# Binding the helices and tail of S23 ribosomal protein

How does a small protein grip a surface where hydrocarbon, charge and exposed backbone lie side by side? Covering nonpolar groups is usually favorable, but every polar group stripped of water needs a new partner. Our target, the bacterial S23 ribosomal protein, poses this problem where its helices meet its N-terminal tail.

The target sequence: MMNKEPAKSFTDLLVWQKAHQFVLLAYRFSGNFPSAEIYGLTSQLRRAAVSIPANISEGFKRKGLADKVRLLNIAQGSLEECRYYLILAQDLGYGDSTTLMLHLEDTSKLLESYTKAIQQKLNS

We start from this 84-residue minibinder with three helices: LGTFSDYGMSKEQQFAAIDEAYKILKKHGALSHISTEEEYEKAKAEIFAVARRYTDDPNKAKDLVSELVGAVDFSRDLAAEENQ

The predicted pose of the binder on its target:
């Protein structure tokens, strides 16, 4: 197996980079929500979105693989919250979430794959 | 559960594919801190060609690209811990 350049921080992880990009897009998307939602759906979507890369960042520094997986599972839960909020925003007519949902799905697949790799090492 | 076993890949094939995905990502600068979406998409397209060696289904190949990239991330995470 070829030796790979170590990640110097969580920002070197592609899973974090894609999650961060989703956050930026979610902020832009929710900026178009009605002002009545500032403390409602806008706030809820942004909180859930930020939680994804935040938990990846925390997990990167954890020494134990079980702790890493636990934090990544929390990130996965926040990702599913975002999926719901995007469905809801579109159903309420606040915007077309199709493109943002594609970004979320890419992030979801990468997060799942990264978590599975850690889980498999933990179980070995 | 065995992510790569769904594609009929031996362990040797899995390691080789992960190493190839790493080289492709590095070549495109996609491993840098602020990745450009363009370079990442170019890298994924090349990794897709690697994935197509193991499945004729384009959707399964897309899934395998994600599995390879995630494995690259974990390999680099693990390498960081070993260098501490």
């Amino acid at each position: 197996m070829m030796n790979k350049e170590p990640a110097k921080s969580f920002t070197d992880l592609l899973v974090w980079q894609k999650a961060h990009q989703f956050v930026l897009l979610a902020y832009r998307f929710s900026g178009n929500f009605p002002s009545a939602e500032i403390y409602g759906l806008t706030s809820q979507l942004r909180r859930a979105a930020v939680s994804i890369p935040a938990n990846i960042s925390e997990g990167f520094k954890r020494k134990g693989l079980a702790d890493k997986v636990r934090l990544l599972n929390i990130a996965q839960g926040s990702l599913e919250e975002c999926r719901y909020y995007l469905i809801l925003a579109q159903d309420l007519g606040y915007g077309d979430s199709t493109t943002l949902m594609l970004h979320l799905e890419d992030t979801s697949k990468l997060l799942e794959s990264y978590t599975k790799a850690i889980q498999q090492k933990l179980n070995s | 559960l065995g992510t790569f076993s769904d594609y009929g890949m031996s362990k040797e094939q899995q390691f080789a594919a992960i190493d190839e995905a790493y080289k492709i990502l590095k070549k495109h600068g996609a491993l840098s801190h602020i990745s450009t979406e363009e370079e990442y998409e170019k890298a994924k397209a090349e990794i897709f060609a690697v994935a197509r060696r193991y499945t004729d289904d384009p959707n399964k190949a897309k899934d395998l690209v994600s599995e390879l990239v995630g494995a690259v991330d974990f390999s680099r995470d693990l390498a960081a811990e070993e260098n501490q």

Every verdict on binding here comes from a prediction about the interface, so structures and outcomes alike are computed rather than measured. Each step mutates the binder and is compared with the best design so far, from which it is made.

## The interface's edges and the target's tail

We begin in the loop after the binder's first helix, with tyrosine in place of Ala30 and glutamate in place of His33. The alanine grazes target Leu14 and Gln17, while the histidine rests on target Thr11. Predicted binding hardly changes, and we keep the starting design. Tyr30 meets target Leu14 and bonds through its backbone to Gln17, but neighboring hydrogen bonds and the Thr11 contact disappear, so gains and losses may cancel.

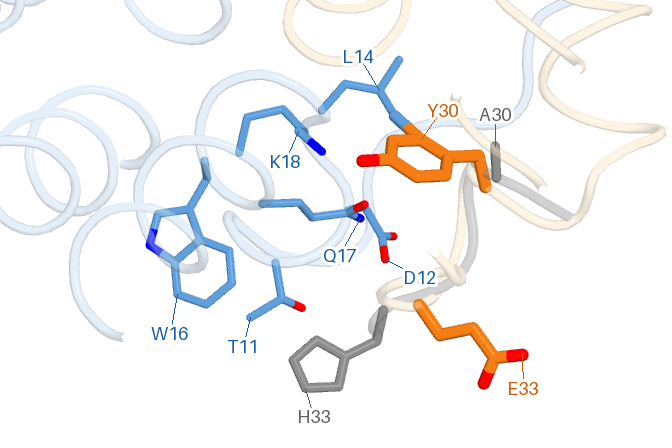
Tyrosine in place of Ala30 and glutamate in place of His33, with old side chains gray, new ones orange, and target residues, including Thr11, Leu14 and Gln17, blue. These views use one predicted model apiece and draw its polar contacts as dashes; some don't hold up in repeat predictions, and the text doesn't count them.

On the third helix, we put serine in place of Asp63 and lysine in place of Arg76. These residues form salt bridges with target Lys109 and Asp12, respectively, and the arginine also bonds to the tail's backbone. The pair is predicted to destabilize the complex greatly. Both bridges vanish, along with a hydrogen bond to target Glu5, and either mutation could be responsible.

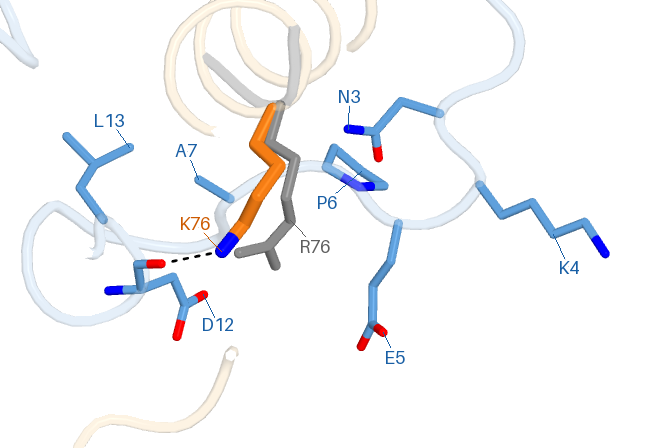
Lysine in place of Arg76, beside target Glu5, Ala7 and Asp12.

Next comes tyrosine in place of Ser32, a loop residue whose backbone bonds to target Gln17. The complex is predicted to be about as stable as before. The tyrosine bonds to target Glu5 and leans on Asp12, apparently trading one attachment for another.

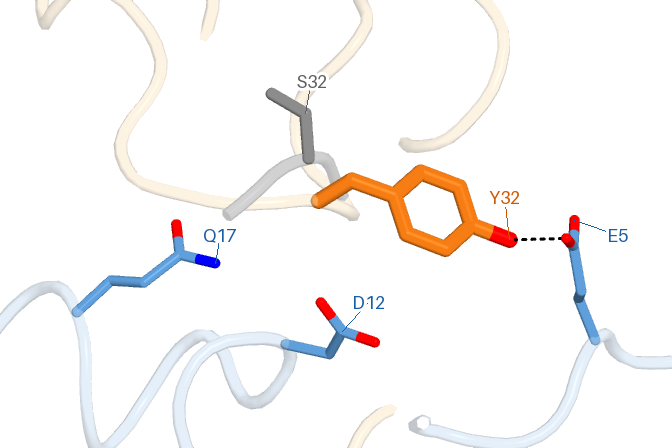
Tyrosine in place of Ser32, with target Glu5, Asp12 and Gln17.

Now consider glutamine in place of Phe15, which lies against target Met1 from the first helix. This mutation is predicted to improve binding, and we carry it forward. Glutamine keeps that contact, and binder Tyr22 now reaches target Met2. Perhaps removing the bulky ring lets the tail settle closer.

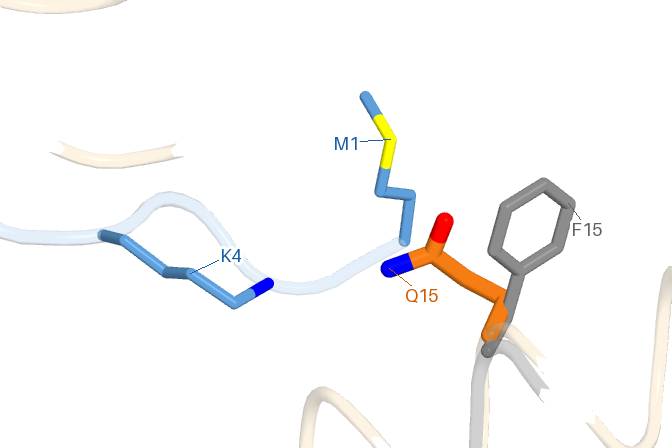
Glutamine in place of Phe15, near target Met1 and Lys4.

## The central helix and its flanks

We combine aspartate in place of Phe74 with lysine in place of Arg76. The phenylalanine nestles among target Leu65, Tyr114, Ala117, Ile118 and Lys121, while the arginine holds the tail and Asp12. Together they are predicted to impair binding severely. The model cannot place the binder reliably, so there are no new contacts to read. Charge in a largely nonpolar pocket is a plausible cause, though the lysine may contribute.

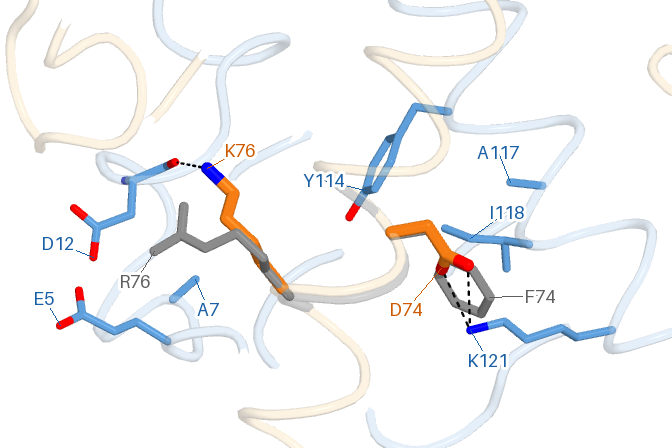
Aspartate in place of Phe74 and lysine in place of Arg76, with target Asp12, Tyr114 and Ile118.

What about asparagine in place of Asp73? This third-helix aspartate touches target Leu13, Leu14 and Tyr114, and hydrogen-bonds to the backbone of target Leu14 and Val15. The change is predicted to destabilize the complex sharply. Asparagine loses the Val15 bond and some close packing. A carboxylate, which accepts hydrogen bonds on both oxygens, probably suits these backbone amides better.

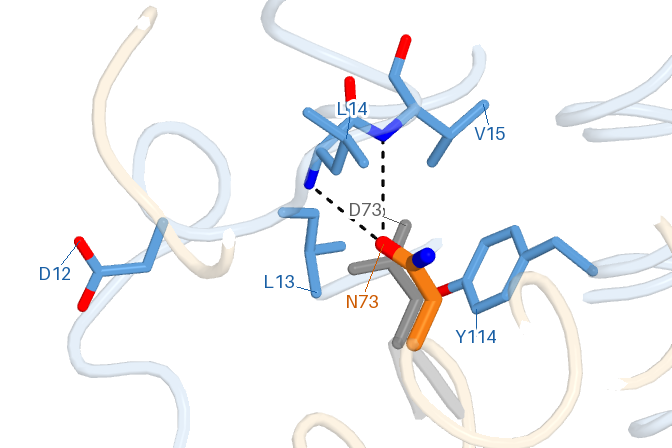
Asparagine in place of Asp73, beside target Leu14, Val15 and Tyr114.

The next step puts leucine in place of Tyr40, on the second helix, and phenylalanine in place of Ala79, on the third. The tyrosine contacts target Leu14 and Lys18, and the alanine target Pro6. This combination is predicted to impair binding. Leucine keeps its partners, but Phe79 lies against target Lys4 instead, and binder Arg76 loses its salt bridge. The larger ring may displace the tail, although we cannot separate the mutations.

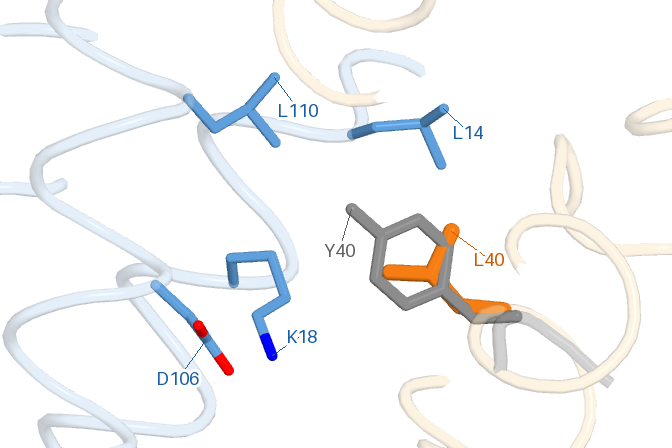
Leucine in place of Tyr40, facing target Leu14 and Lys18.

Take isoleucine in place of Leu25, a first-helix neighbor of target Leu14, and valine in place of Ser32, whose backbone bonds to target Gln17. Predicted binding stays level, so neither is kept. Both contacts survive, as we might expect from a swap of isomers and a bond that needs no side chain.

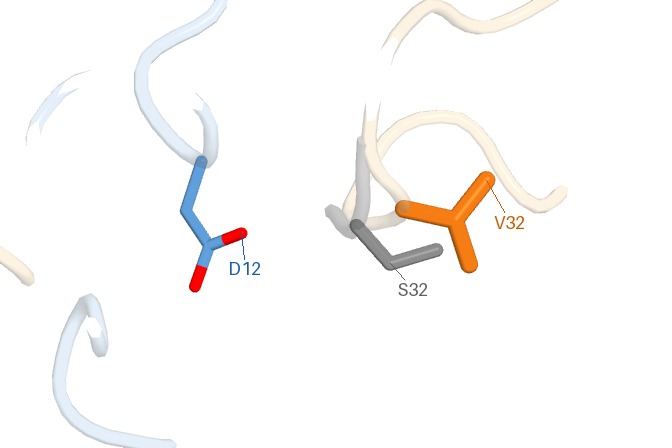
Valine in place of Ser32, near target Asp12.

At the binder's N-terminus, we try histidine in place of Leu1, which only brushes target Gln120. The prediction is essentially unchanged. Histidine finds no lasting partner, and there was probably little to lose.

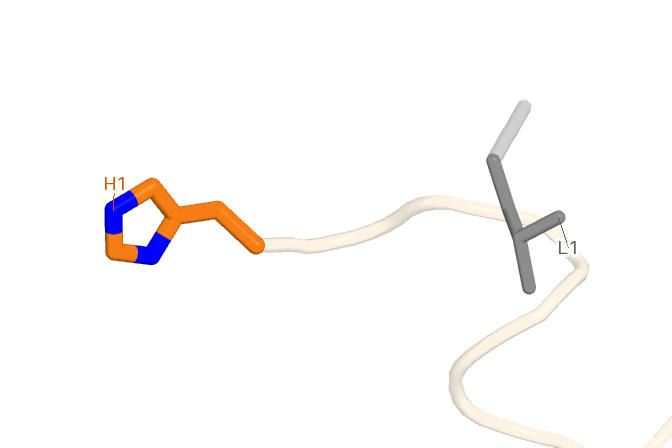
Histidine in place of Leu1, with the old binder overlaid on the new pose and no target residue near enough to draw.

Now we pair histidine in place of Leu31 with methionine in place of Asp73. The loop leucine skims target Asp12, and the aspartate holds the backbone of target Leu14 and Val15. These mutations are predicted to destabilize the complex. Histidine stays peripheral, while methionine spreads over target Leu14, Val15, Leu110 and Tyr114. That nonpolar contact seems too little to repay the lost hydrogen bonds.

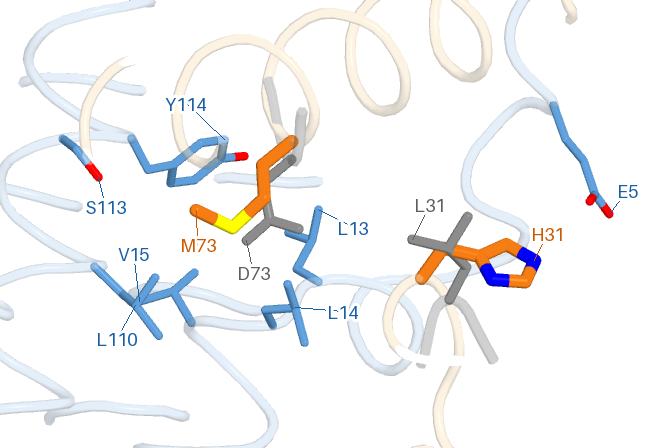
Methionine in place of Asp73 and histidine in place of Leu31, with target Glu5, Leu14, Val15 and Tyr114.

## Along the target's C-terminal helix

Here we put asparagine in place of Gly70, where the third helix passes lightly over target Leu110, Ser113, Tyr114 and Ala117. It is predicted to impair binding greatly. Asparagine bonds to the backbone of target Ser113 and Tyr114, yet binder Ser66 and Phe74 lose their respective contacts with those residues. The side chain probably wedges the helices apart.

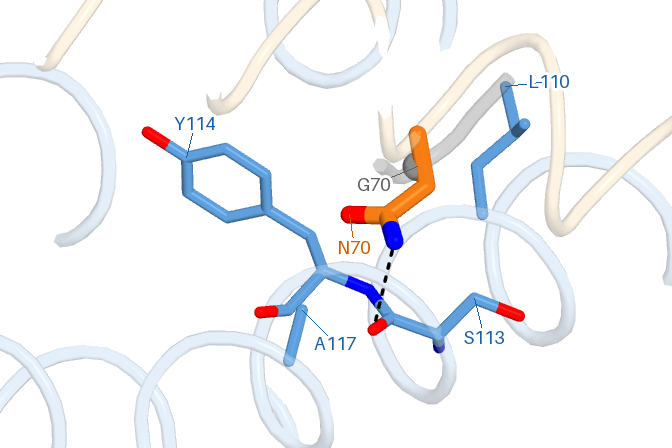
Asparagine in place of Gly70, against target Leu110, Ser113, Tyr114 and Ala117.

Then come valine in place of binder Gln15, which touches target Met1, and leucine in place of Glu67, a third-helix residue loosely adjoining target Ser113 and Lys116. The pair is predicted to stabilize the complex and joins the best design so far. Valine retains the Met1 contact, and the backbone of Leu67 bonds to target Ser113. The helix may sit more snugly, but neither mutation can take sole credit.

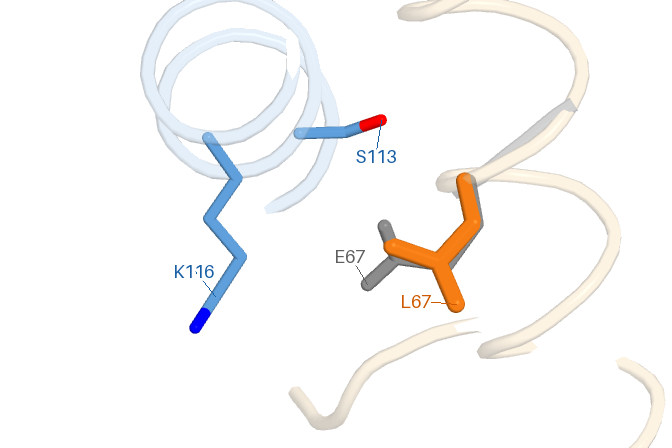
Leucine in place of Glu67, beside target Ser113 and Lys116.

We next try histidine in place of Asp19 and threonine in place of Gly70. The first-helix aspartate holds target Met1 and Met2 and pairs with Lys4, while the glycine skims the target helix. A large loss of stability is predicted. His19 has no steady partner, and its neighbors release the tail's tip. Thr70 presses on target Ser113 and Tyr114, so crowding and a looser tail may both count.

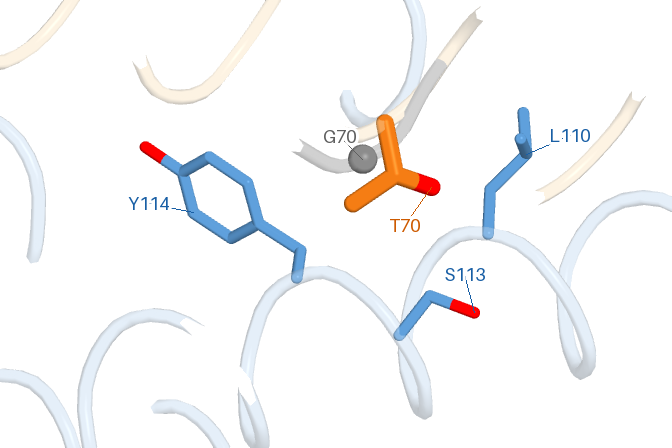
Threonine in place of Gly70, facing target Leu110, Ser113 and Tyr114.

Suppose we combine leucine in place of binder Val15, which rests on target Met1, with asparagine in place of Gly70, still grazing the target helix. This step is predicted to impair binding severely. Leucine loses Met1, and asparagine again meets target Ser113 and Tyr114. Given its earlier effect alone, the asparagine could explain much of this.

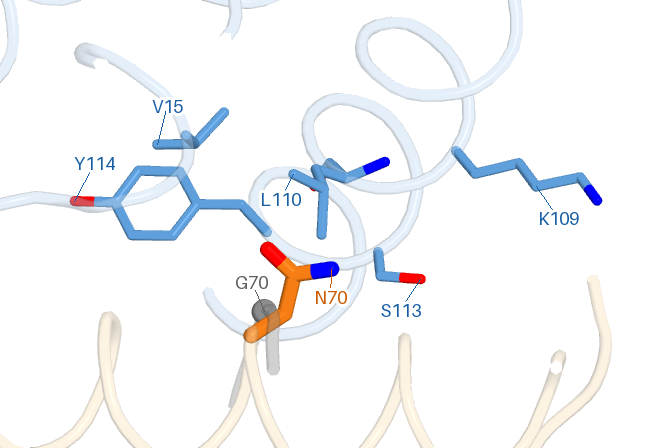
Asparagine in place of Gly70, near target Leu110, Ser113 and Tyr114.

## Where the tail meets the helices

We turn to glycine in place of Ser35, in light contact with target Gln17 from the loop, and glutamate in place of Arg76, the partner of target Glu5, Ala7 and Asp12. The mutations are predicted to destabilize the complex greatly. Gly35 stays marginal, and Glu76 keeps only Ala7. Repulsion from the target's two acidic residues is a likely cause, though a more flexible loop could also matter.

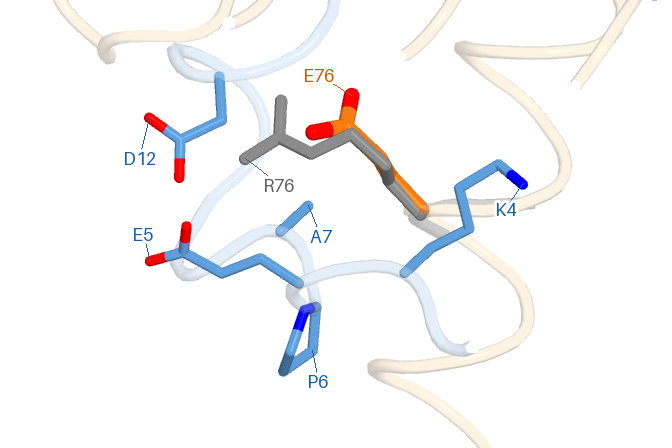
Glutamate in place of Arg76, among target Glu5, Ala7 and Asp12.

Another step puts isoleucine in place of Asp73, which bonds to the backbone of target Leu14 and Val15. It is predicted to impair binding. Isoleucine contacts both residues, plus target Leu13, Leu110 and Tyr114, but its side chain cannot hydrogen-bond. As with methionine, nonpolar contact may offer partial compensation that asparagine lacks.

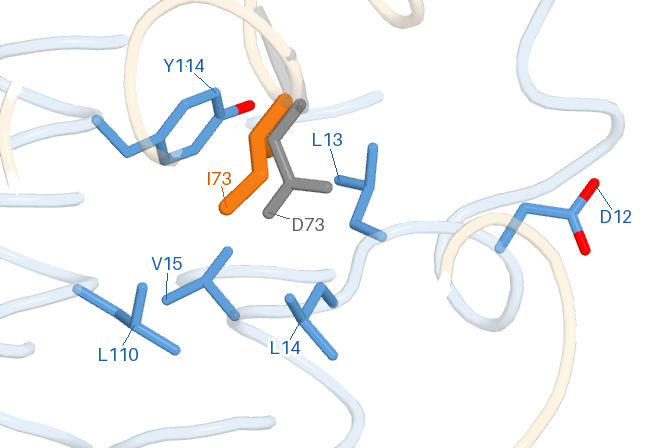
Isoleucine in place of Asp73, with target Leu13, Leu14, Val15, Leu110 and Tyr114.

Still on the third helix, consider isoleucine in place of Ser66 and valine in place of Asp77. The serine touches target Lys109 and bonds through its backbone to Ser113. The aspartate contacts target Phe60, pairs with Lys68 and hydrogen-bonds to Tyr114. This combination is predicted to improve binding, and we keep both. Ile66 adds target Leu110, and Val77 nestles against target Leu13, Phe60 and Tyr114. Together, the extra nonpolar burial seems to outweigh the lost polar bonds.

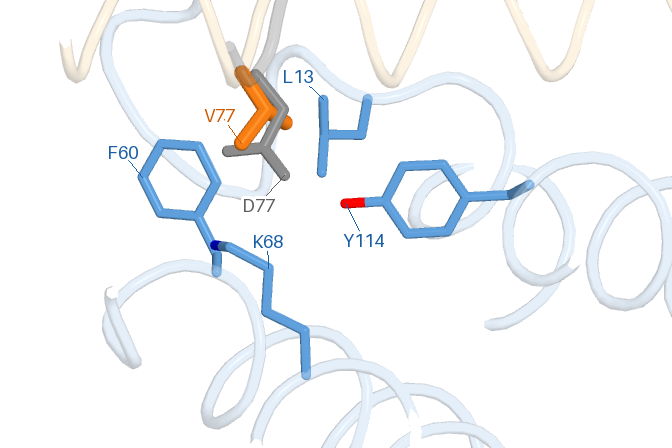
Valine in place of Asp77, among target Leu13, Phe60, Lys68 and Tyr114.

Now we put glutamine in place of binder Val15, beside target Met1, and valine in place of Arg76, which engages target Glu5, Ala7 and Asp12. Predicted stability holds steady, and the best design so far stands. Glutamine keeps Met1 and valine only Ala7, while binder Lys26 gains a salt bridge to target Glu5 that may offset the arginine's lost bonds.

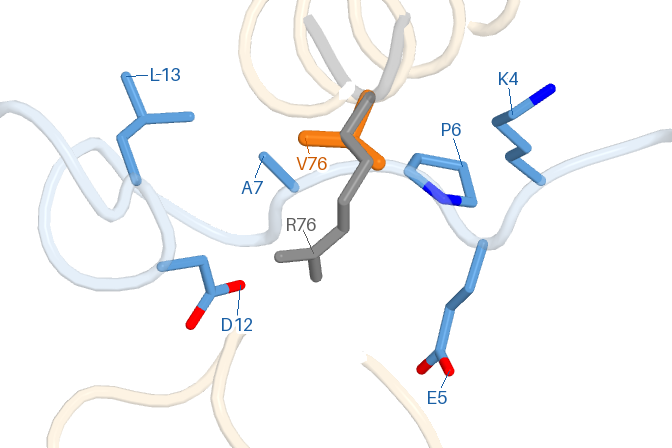
Valine in place of Arg76, near target Glu5, Ala7 and Asp12.

We also try methionine in place of Ser35, which now hydrogen-bonds to target Gln17, with valine in place of Arg76, still holding the tail and Asp12. The pair is predicted to stabilize the complex and is kept. Met35 reaches target Leu14 and bonds through its backbone to Gln17, Val76 retains target Ala7, and the bridge from binder Lys26 reappears. The previous step hints that methionine helps, but it is never tested alone.

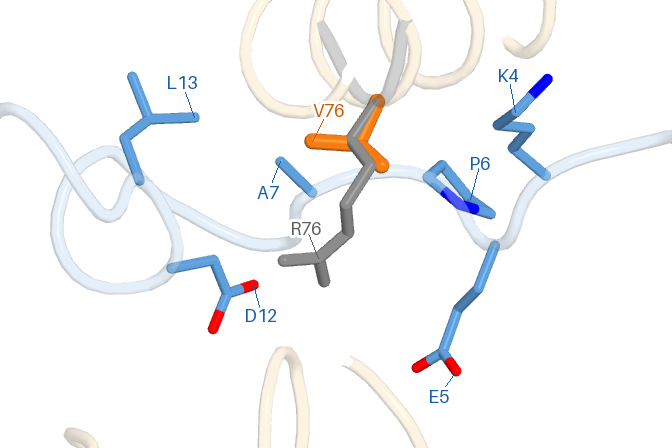
Valine in place of Arg76, alongside target Pro6, Ala7 and Asp12.

## What this target wants

That variant is the best overall, and is predicted to bind far better than the start: LGTFSDYGMSKEQQVAAIDEAYKILKKHGALSHIMTEEEYEKAKAEIFAVARRYTDDPNKAKDLVILLVGAVDFSVVLAAEENQ

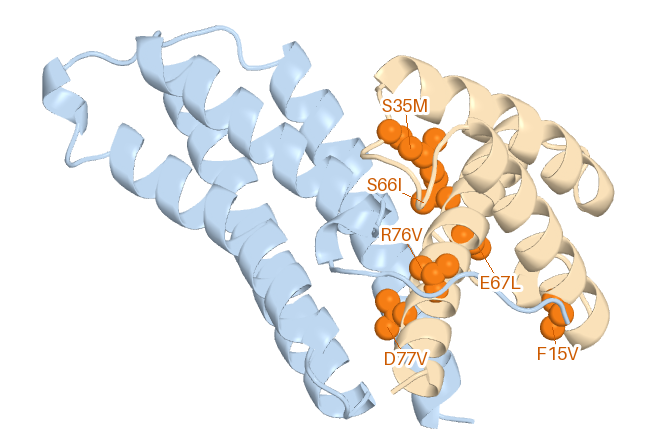
The whole final complex, with the target pale blue, the binder pale orange, and side chains that differ from the start as orange spheres.

The predictions favor an interface built around the binder's third helix. Gly70 leaves room for the target helix, Asp73 satisfies the backbone of target Leu14 and Val15, and Phe74 fills a largely nonpolar pocket. Around them, the favored design has hydrophobic Ile66, Leu67, Val76 and Val77, with Met35 in the loop, though each arrives as part of a pair.

Along the target's tail, the models favor glutamine or valine at binder position 15, and keeping Asp19 opposite target Lys4. Binder position 76 accommodates arginine or, in the later designs, valine, so its salt bridge appears dispensable.

The predictions argue against larger side chains at binder position 70 and against replacing Asp73, even with its amide. Less directly, they disfavor aspartate at 74, lysine or glutamate at 76, and a bulky ring at 79. In short, they favor covering the target's nonpolar patches while keeping its exposed backbone paired and the helices close.